The target was the copper chaperone CopZ from Methanococcales.

Target sequence: MEELKLKITGMSCQMCVKTIKNLLSELEGVINVDIDLEAGIGIITYDEKIVNEEEILKNEAFELYPAEKLAN

Starting nanobody, numbered sequentially along the chain: DVQLVESGGGLVQAGGSLRLSCAASGFTFSDYGMYWGRQAPGKGREWVSGIEPDSSITAYASSVKGRFTISRDNAKNTLYLQMNNLKPEDTALYYCAKEGDSYNYEDYWGQGTQVTVSS

Every structure and binding effect described here was predicted by computer rather than measured.

The first mutant carried Gly33→Ala, Met34→Leu and Tyr105→Glu, and if tested, it was expected to come out behind the starting nanobody. The binder's Gly33 and Met34, both in CDR1, had only grazed target Met15, while Tyr105 in CDR3 had no lasting contact. The mutant could not be placed reliably on the target, so the cause was unclear. The starting sequence remained the working design.

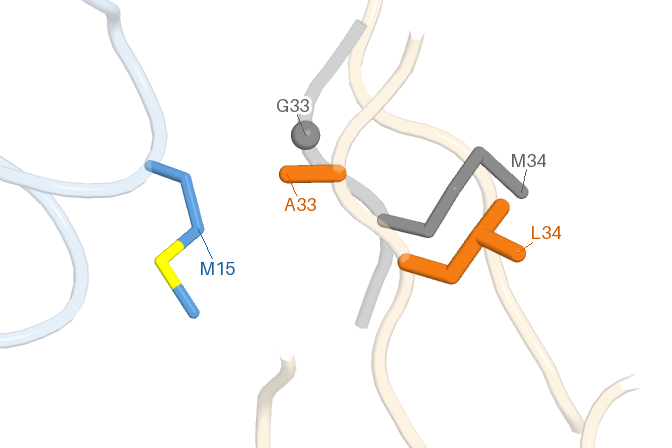
Gly33→Ala and Met34→Leu beside target Met15, with old side chains in gray, new ones in orange and target residues in blue. Throughout, dashed lines are the polar contacts of just the one model drawn; only those that persist from model to model count as bonds in the text.

Changing CDR2 with Glu52→Asp, Thr58→Val and Ala59→Gly pushed predicted binding downward. The binder's Glu52 had rested against target Met15 and hydrogen-bonded to target Tyr65, whereas the other two residues made only glancing contact. Aspartate keeps the charge but is one carbon shorter, so it may have fallen short of Tyr65. There was no dependable model of the complex to check this against.

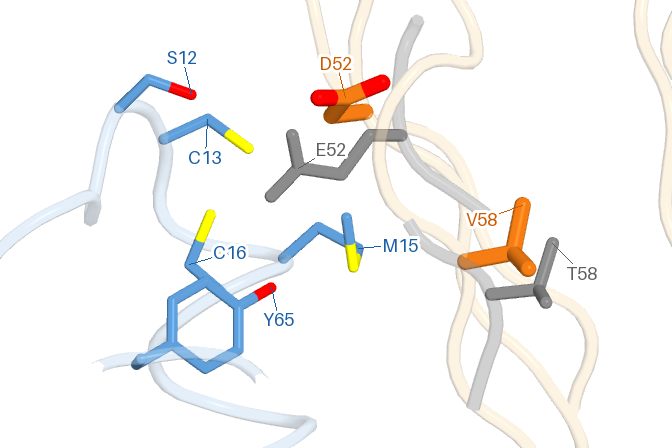
Glu52→Asp and Thr58→Val, with target Cys13, Met15, Cys16 and Tyr65.

Next came Tyr35→Phe, Glu52→Ser and Ile57→Gln. This binder was predicted to bind more weakly than the working design, and its position on the target was uncertain. In CDR1, Tyr35 had leaned on target Lys18, and in CDR2, Ile57 had covered target Leu64 and Tyr65. Removing the tyrosine's hydroxyl, shortening residue 52 or making residue 57 polar could each have contributed.

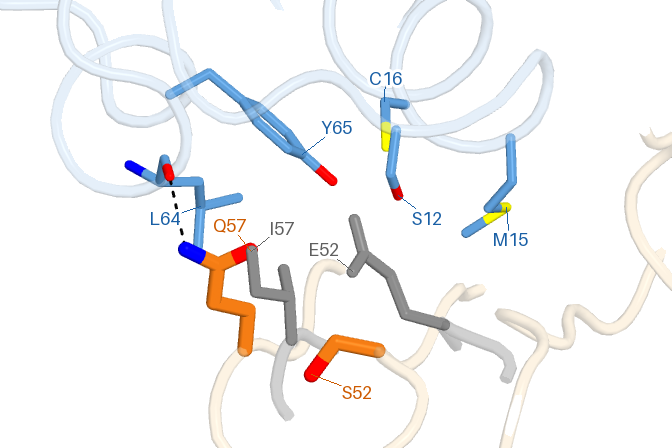
Ile57→Gln and Glu52→Ser, with target Met15, Cys16, Leu64 and Tyr65.

Following Gly33→Ala, Ser56→Gly and Glu106→Asp, the nanobody was expected to hold the target more weakly. Neither Ser56 in CDR2 nor Glu106 in CDR3 had a regular partner on the target, and no clear bound structure emerged. Ala33 had now appeared in two weaker mutants, hinting at little room near target Met15, though it was never tried alone.

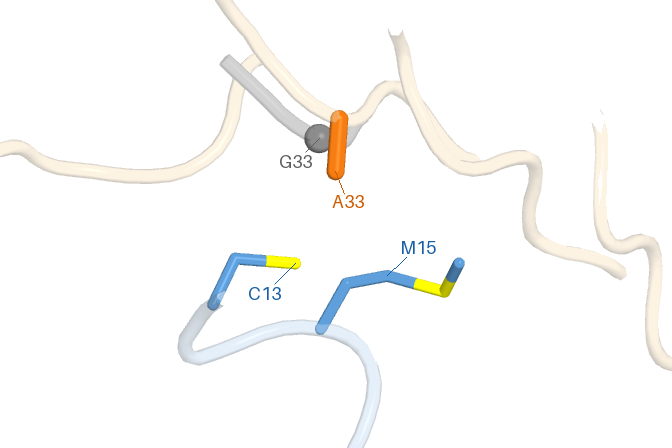
Gly33→Ala, with target Cys13 and Met15.

Swapping in Gly50→Trp, Ile51→Leu and Glu99→Phe gave a far weaker predicted binder, with no trustworthy placement. In CDR3, Glu99 had lain against target Cys13 and Met15 and hydrogen-bonded to the backbone of Gln14 and Met15. A carboxylate suits exposed backbone NH groups near the start of a helix, and phenylalanine cannot replace those bonds. Tryptophan at binder position 50 may also have crowded target Met15.

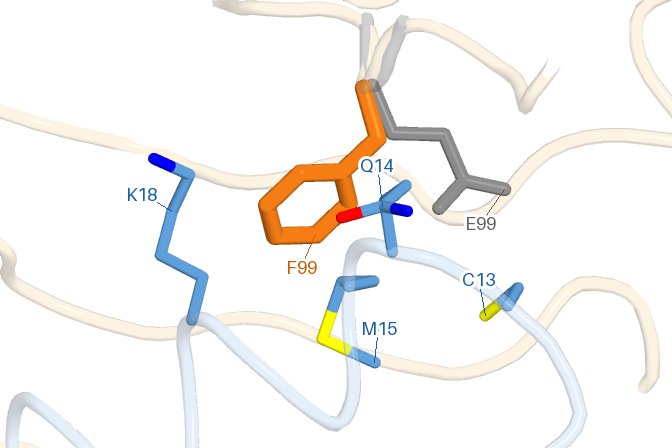
Glu99→Phe laid onto the earlier design's pose, with target Cys13, Gln14, Met15 and Lys18.

The binder was then modified through Thr58→Ala, Tyr103→Gln and Tyr105→Glu, and its computed affinity rose. In CDR3, Tyr103 had made no consistent contact, but Gln103 hydrogen-bonded to the backbone of target Ile35 and Leu37, while its own backbone bonded to target Gln14. Glutamine's amide can both donate and accept hydrogen bonds, a good match for exposed backbone.

Neither Ala58 nor Glu105 engaged the target steadily, which made Gln103 the likeliest contributor, although its effect was not isolated. All three mutations were carried into the working design.

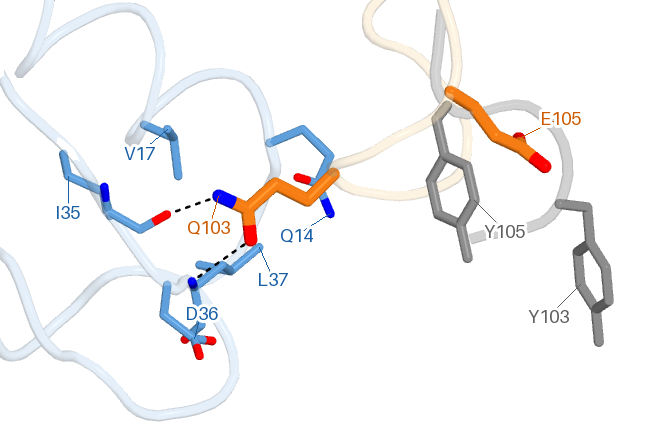
Tyr103→Gln and Tyr105→Glu, with the old binder laid onto the new pose beside target Gln14, Ile35 and Leu37.

A mutant with Asp31→Ser, Glu52→Lys and Ile57→Asn was expected to come out about level with the working design. The binder's Lys52 gave up glutamate's contact with target Met15 and its hydrogen bond to Tyr65. It bonded instead to the backbone of target Gly10 and lay against Cys16 and Tyr65. Binder Asn57 kept target Leu64 but lost Tyr65, Glu99 picked up target Met15, and Ser31 in CDR1 stayed out of contact. Gains and losses seemed to cancel, and the mutant was set aside.

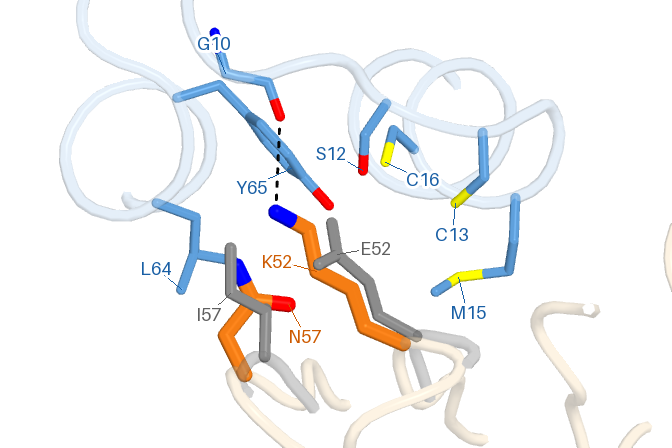
Glu52→Lys and Ile57→Asn, with target Gly10, Cys16, Leu64 and Tyr65.

Together, Gly33→Glu, Ile51→Thr and Asp107→Thr pushed predicted binding sharply downward. Asp107 in CDR3 had formed a salt bridge with target Lys18, which neutral threonine could not preserve. Glu33 also put a charged side chain where the binder's glycine had brushed the hydrophobic target Met15. Either might have hurt, but the modelled complex was too uncertain to tell.

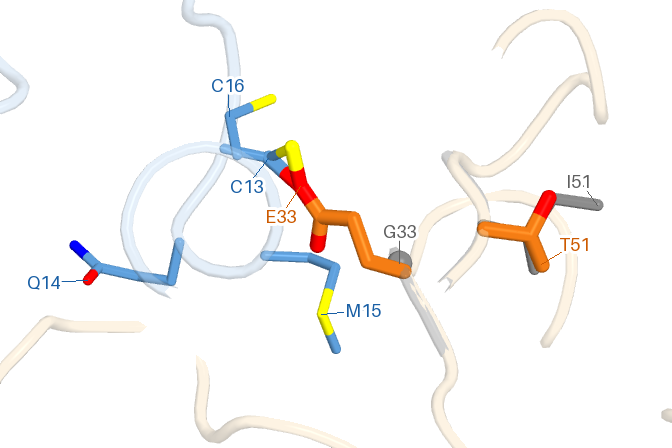
Gly33→Glu and Ile51→Thr, with target Cys13, Gln14, Met15 and Cys16.

Another mutant combined Glu52→Lys, Gln103→Glu and Asn104→Thr. It was predicted to bind about as strongly as the working design and was not kept. Here Lys52 hydrogen-bonded to target Ser12 and sat against Met15 and Cys16. Binder Glu103 lost glutamine's hydrogen bonds and merely skimmed target Gln14, framework Trp47 lost target Leu23, and position 104 remained unengaged. The lysine may have made up for the loss at 103.

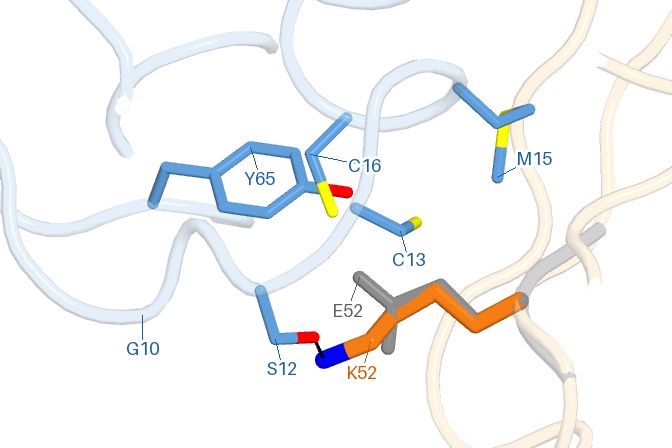
Glu52→Lys, with target Ser12, Met15, Cys16 and Tyr65.

After Gly50→Trp, Ile57→Val and Gln103→Leu, modelled binding was much weaker, and no convincing complex formed. Leucine has no amide to offer the backbone of target Ile35 and Leu37, and valine offers less surface to target Leu64 and Tyr65. Both mutants with Trp50 had suffered large drops, suggesting that this CDR2 position could not house a bulky ring.

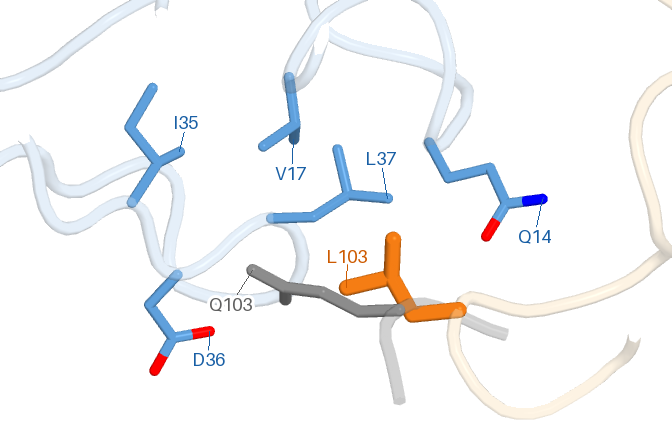
Gln103→Leu, with target Gln14, Val17, Ile35 and Leu37.

With Gly50→Ala, Ile57→Pro and Asp107→Tyr swapped in, the nanobody ended up a far weaker binder in the prediction. Tyrosine removed the charge that had paired with target Lys18. Proline restricts the backbone and may have distorted CDR2 where it met target Leu64 and Tyr65. Without a reliable structure, both explanations remained inferences.

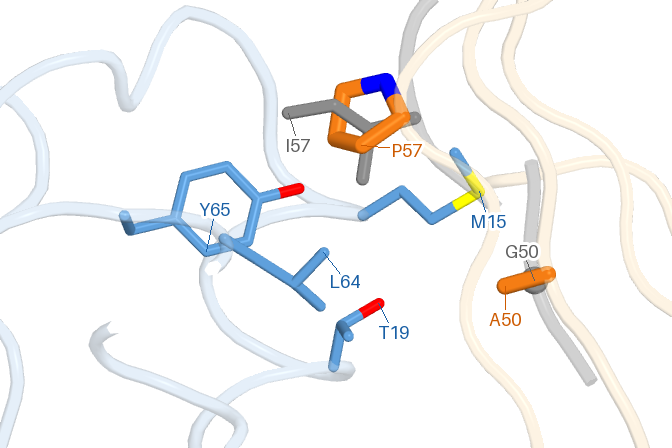
Ile57→Pro and Gly50→Ala, with target Met15, Thr19, Leu64 and Tyr65.

When the binder was altered through Tyr35→Asp, Ile51→Tyr and Asp107→Trp, its computed affinity fell steeply and its placement became unclear. Target Lys18 had been held by the ring of Tyr35 and the charge of Asp107, a natural arrangement for lysine's greasy stem and positive tip. This mutant replaced both partners and also added bulk at binder position 51, near target Met15.

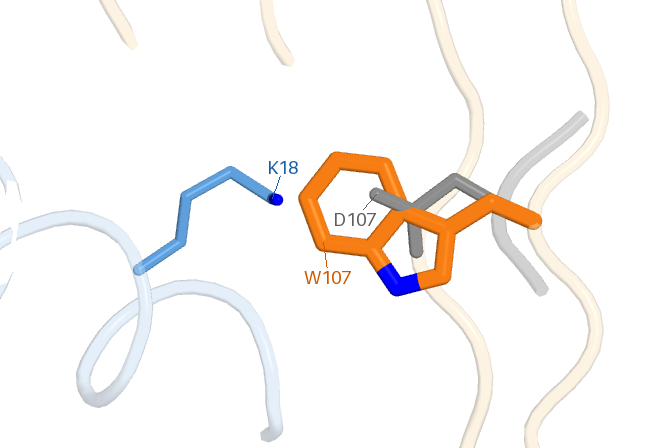
Asp107→Trp laid onto the earlier design's pose, with target Lys18.

If tested, the combination of Ile57→Thr, Ser102→Ala and Gln103→Tyr was expected to trail the working design. Thr57 still touched target Leu64 and Tyr65, but in CDR3, Ala102 lost serine's faint contact with target Gln14 and Tyr103 again found no partner. Elsewhere, binder Trp47, Glu52 and Glu99 lost their packing against target Lys18, Met15 and Gln14, respectively. The result fit the idea that glutamine's hydrogen bonds at 103 were useful.

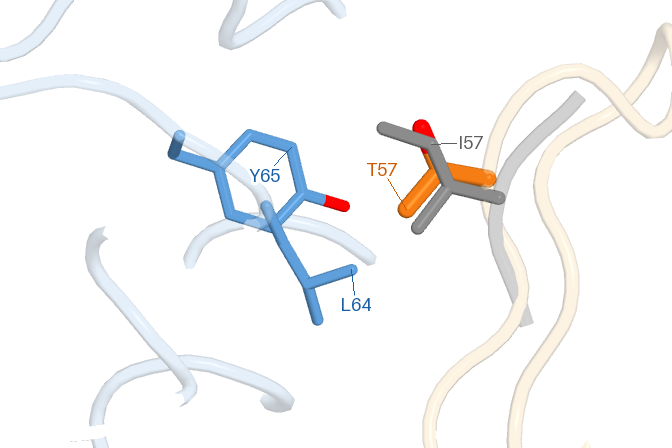
Ile57→Thr, with target Leu64 and Tyr65.

Met34→Thr, Glu52→Met and Ser102→Ala moved predicted binding downward. The binder's Met52 settled against target Cys13 and Cys16 but gave up the contacts with Met15 and Tyr65, while Thr34 only brushed target Met15, as methionine had. Next to Ala102, the unchanged Gln103 lost its hydrogen bonds to target Gln14 and Ile35. Ser102 may therefore have helped shape CDR3 despite hardly meeting the target itself.

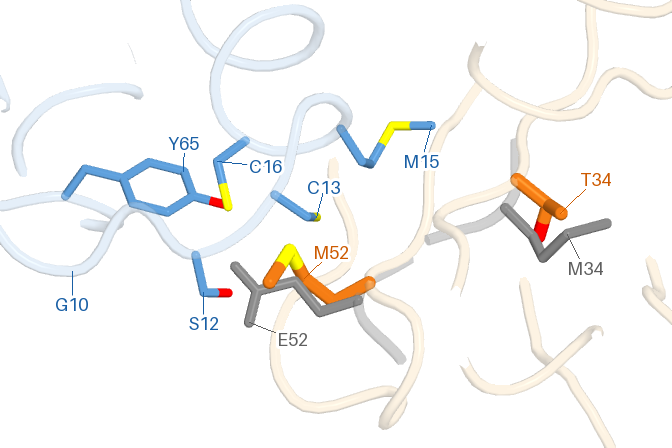
Glu52→Met and Met34→Thr, with target Cys13, Met15, Cys16 and Tyr65.

Ser102→Tyr, Gln103→Thr and Asp107→Gln were evaluated together, and this CDR3 mutant was predicted to bind more weakly than the working design. Tyr102 only grazed target Gln14 and Glu38, and Thr103 made no lasting contact, perhaps because it was too short. Gln107 still lay against target Lys18 but could not form a salt bridge. Binder Trp47 also lost that lysine, although Glu99 gained contact with target Met15.

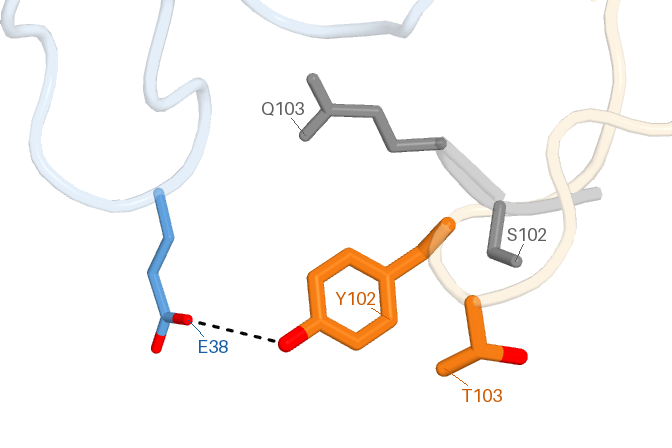
Gln103→Thr and Ser102→Tyr, with the old binder laid onto the new pose and target Glu38 drawn.

Following Ile57→Leu, Glu99→Thr and Asp107→Ile, the binder was expected to hold the target far more weakly, and it could not be positioned with any confidence. Leucine was a conservative change, but the other two removed the CDR3 carboxylates that had gripped the backbone of target Gln14 and Met15 and the charge of Lys18. Losing those anchors seemed the likelier cause.

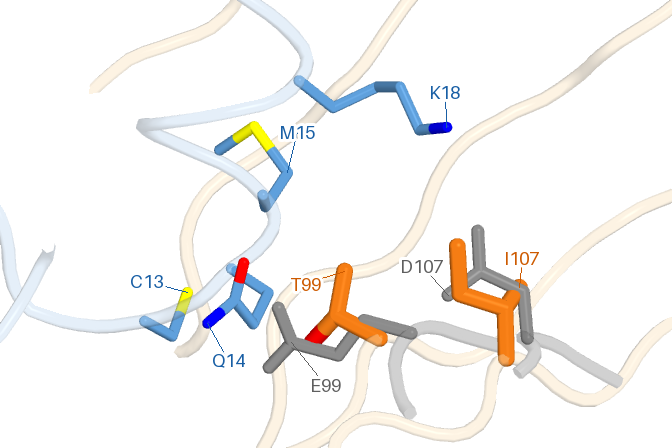
Glu99→Thr and Asp107→Ile, with target Cys13, Gln14, Met15 and Lys18.

Swapping in Glu52→Lys, Ser55→Gly and Ile57→Asn produced a far stronger predicted binder, which became the working design. Lys52 left target Met15 and Tyr65 to hydrogen-bond with the backbone of Gly10 and rest against Cys16. Its long stem and terminal amine suited a reach toward a backbone carbonyl. Asn57 kept contact with target Leu64 and Tyr65 and added a hydrogen bond to the Leu64 backbone. Binder Tyr35 and Glu99 both gained contact with target Met15.

Lys52 and Asn57 had earlier only broken even, when accompanied by Asp31→Ser instead of Ser55→Gly. Gly55 had no steady contact of its own, but its flexibility may have let CDR2 seat Asn57 better. Alternatively, Ser31 may have masked a benefit in the earlier mutant.

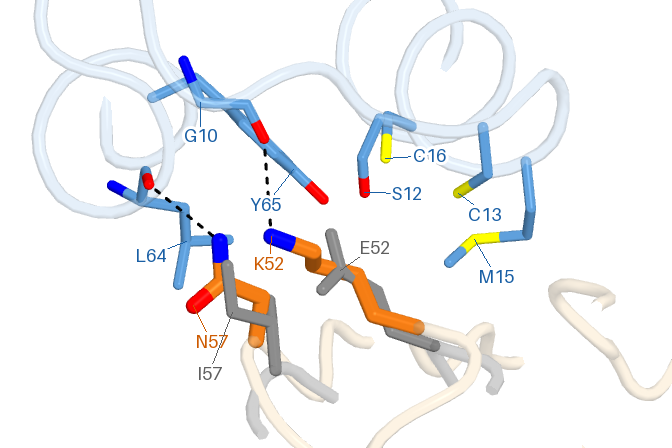
Glu52→Lys and Ile57→Asn, with target Gly10, Met15, Cys16, Leu64 and Tyr65.

That binder was modified through Asp31→Ser, Lys52→Glu and Gln103→Glu, and its computed affinity fell a long way. Glu52 recovered its contacts with target Met15 and Tyr65 but lost the bond to Gly10. Glu103 lost glutamine's hydrogen bonds and sat close to target Asp36, where the negative charges probably repelled. Ser31 again had no steady partner. Binder Asn57 also lost its bond to target Leu64, while Tyr35 and Trp47 slipped off target Met15 and Thr19, respectively. None of these mutations was kept.

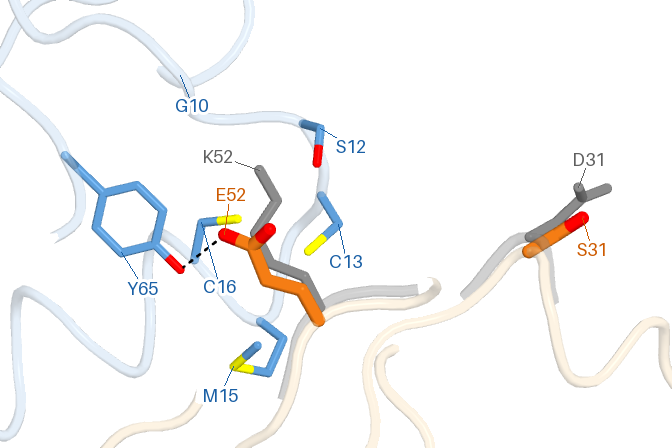
Lys52→Glu and Asp31→Ser, with target Gly10, Met15, Cys16 and Tyr65.

The best design overall carried Glu52→Lys, Ser55→Gly, Ile57→Asn, Thr58→Ala, Tyr103→Gln and Tyr105→Glu. It was predicted to bind far better than the starting nanobody, with a confidently modelled interface.

Final sequence: DVQLVESGGGLVQAGGSLRLSCAASGFTFSDYGMYWGRQAPGKGREWVSGIKPDGSNAAYASSVKGRFTISRDNAKNTLYLQMNNLKPEDTALYYCAKEGDSQNEEDYWGQGTQVTVSS

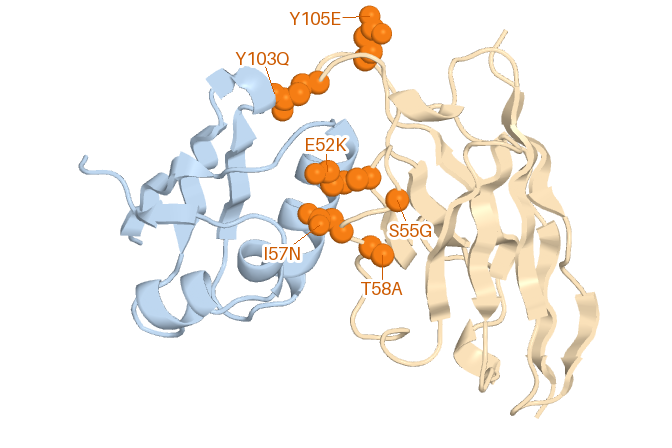
The whole final complex, with the target in pale blue, the binder in pale orange and the side chains that differ from the start as orange spheres.

Against CopZ, the predictions favored polar side chains that could reach the target's backbone. These were binder Glu99 at target Gln14 and Met15, Gln103 at target Ile35 and Leu37, Lys52 at target Gly10, and Asn57 at target Leu64, the last two doing best alongside Gly55. They also favored holding target Lys18 with an acid at binder position 107 and an aromatic ring at 35. Several binder residues that were never varied completed the interface: Trp47 against target Lys18, Thr19 and Asn22, Pro53 against target Cys13, Ser62 bonded to target Glu26, and Lys65 paired with target Glu60.

Since the mutations always came in groups, the warnings rested on recurring patterns. Every mutant that removed the binder's acid at 99 or 107, or enlarged Gly33 or Gly50 near target Met15, was predicted to bind more weakly. The predictions favored keeping those acids and glycines, retaining Ser102, and giving position 103 a neutral amide rather than a hydrophobic group, a short side chain or a negative charge beside target Asp36.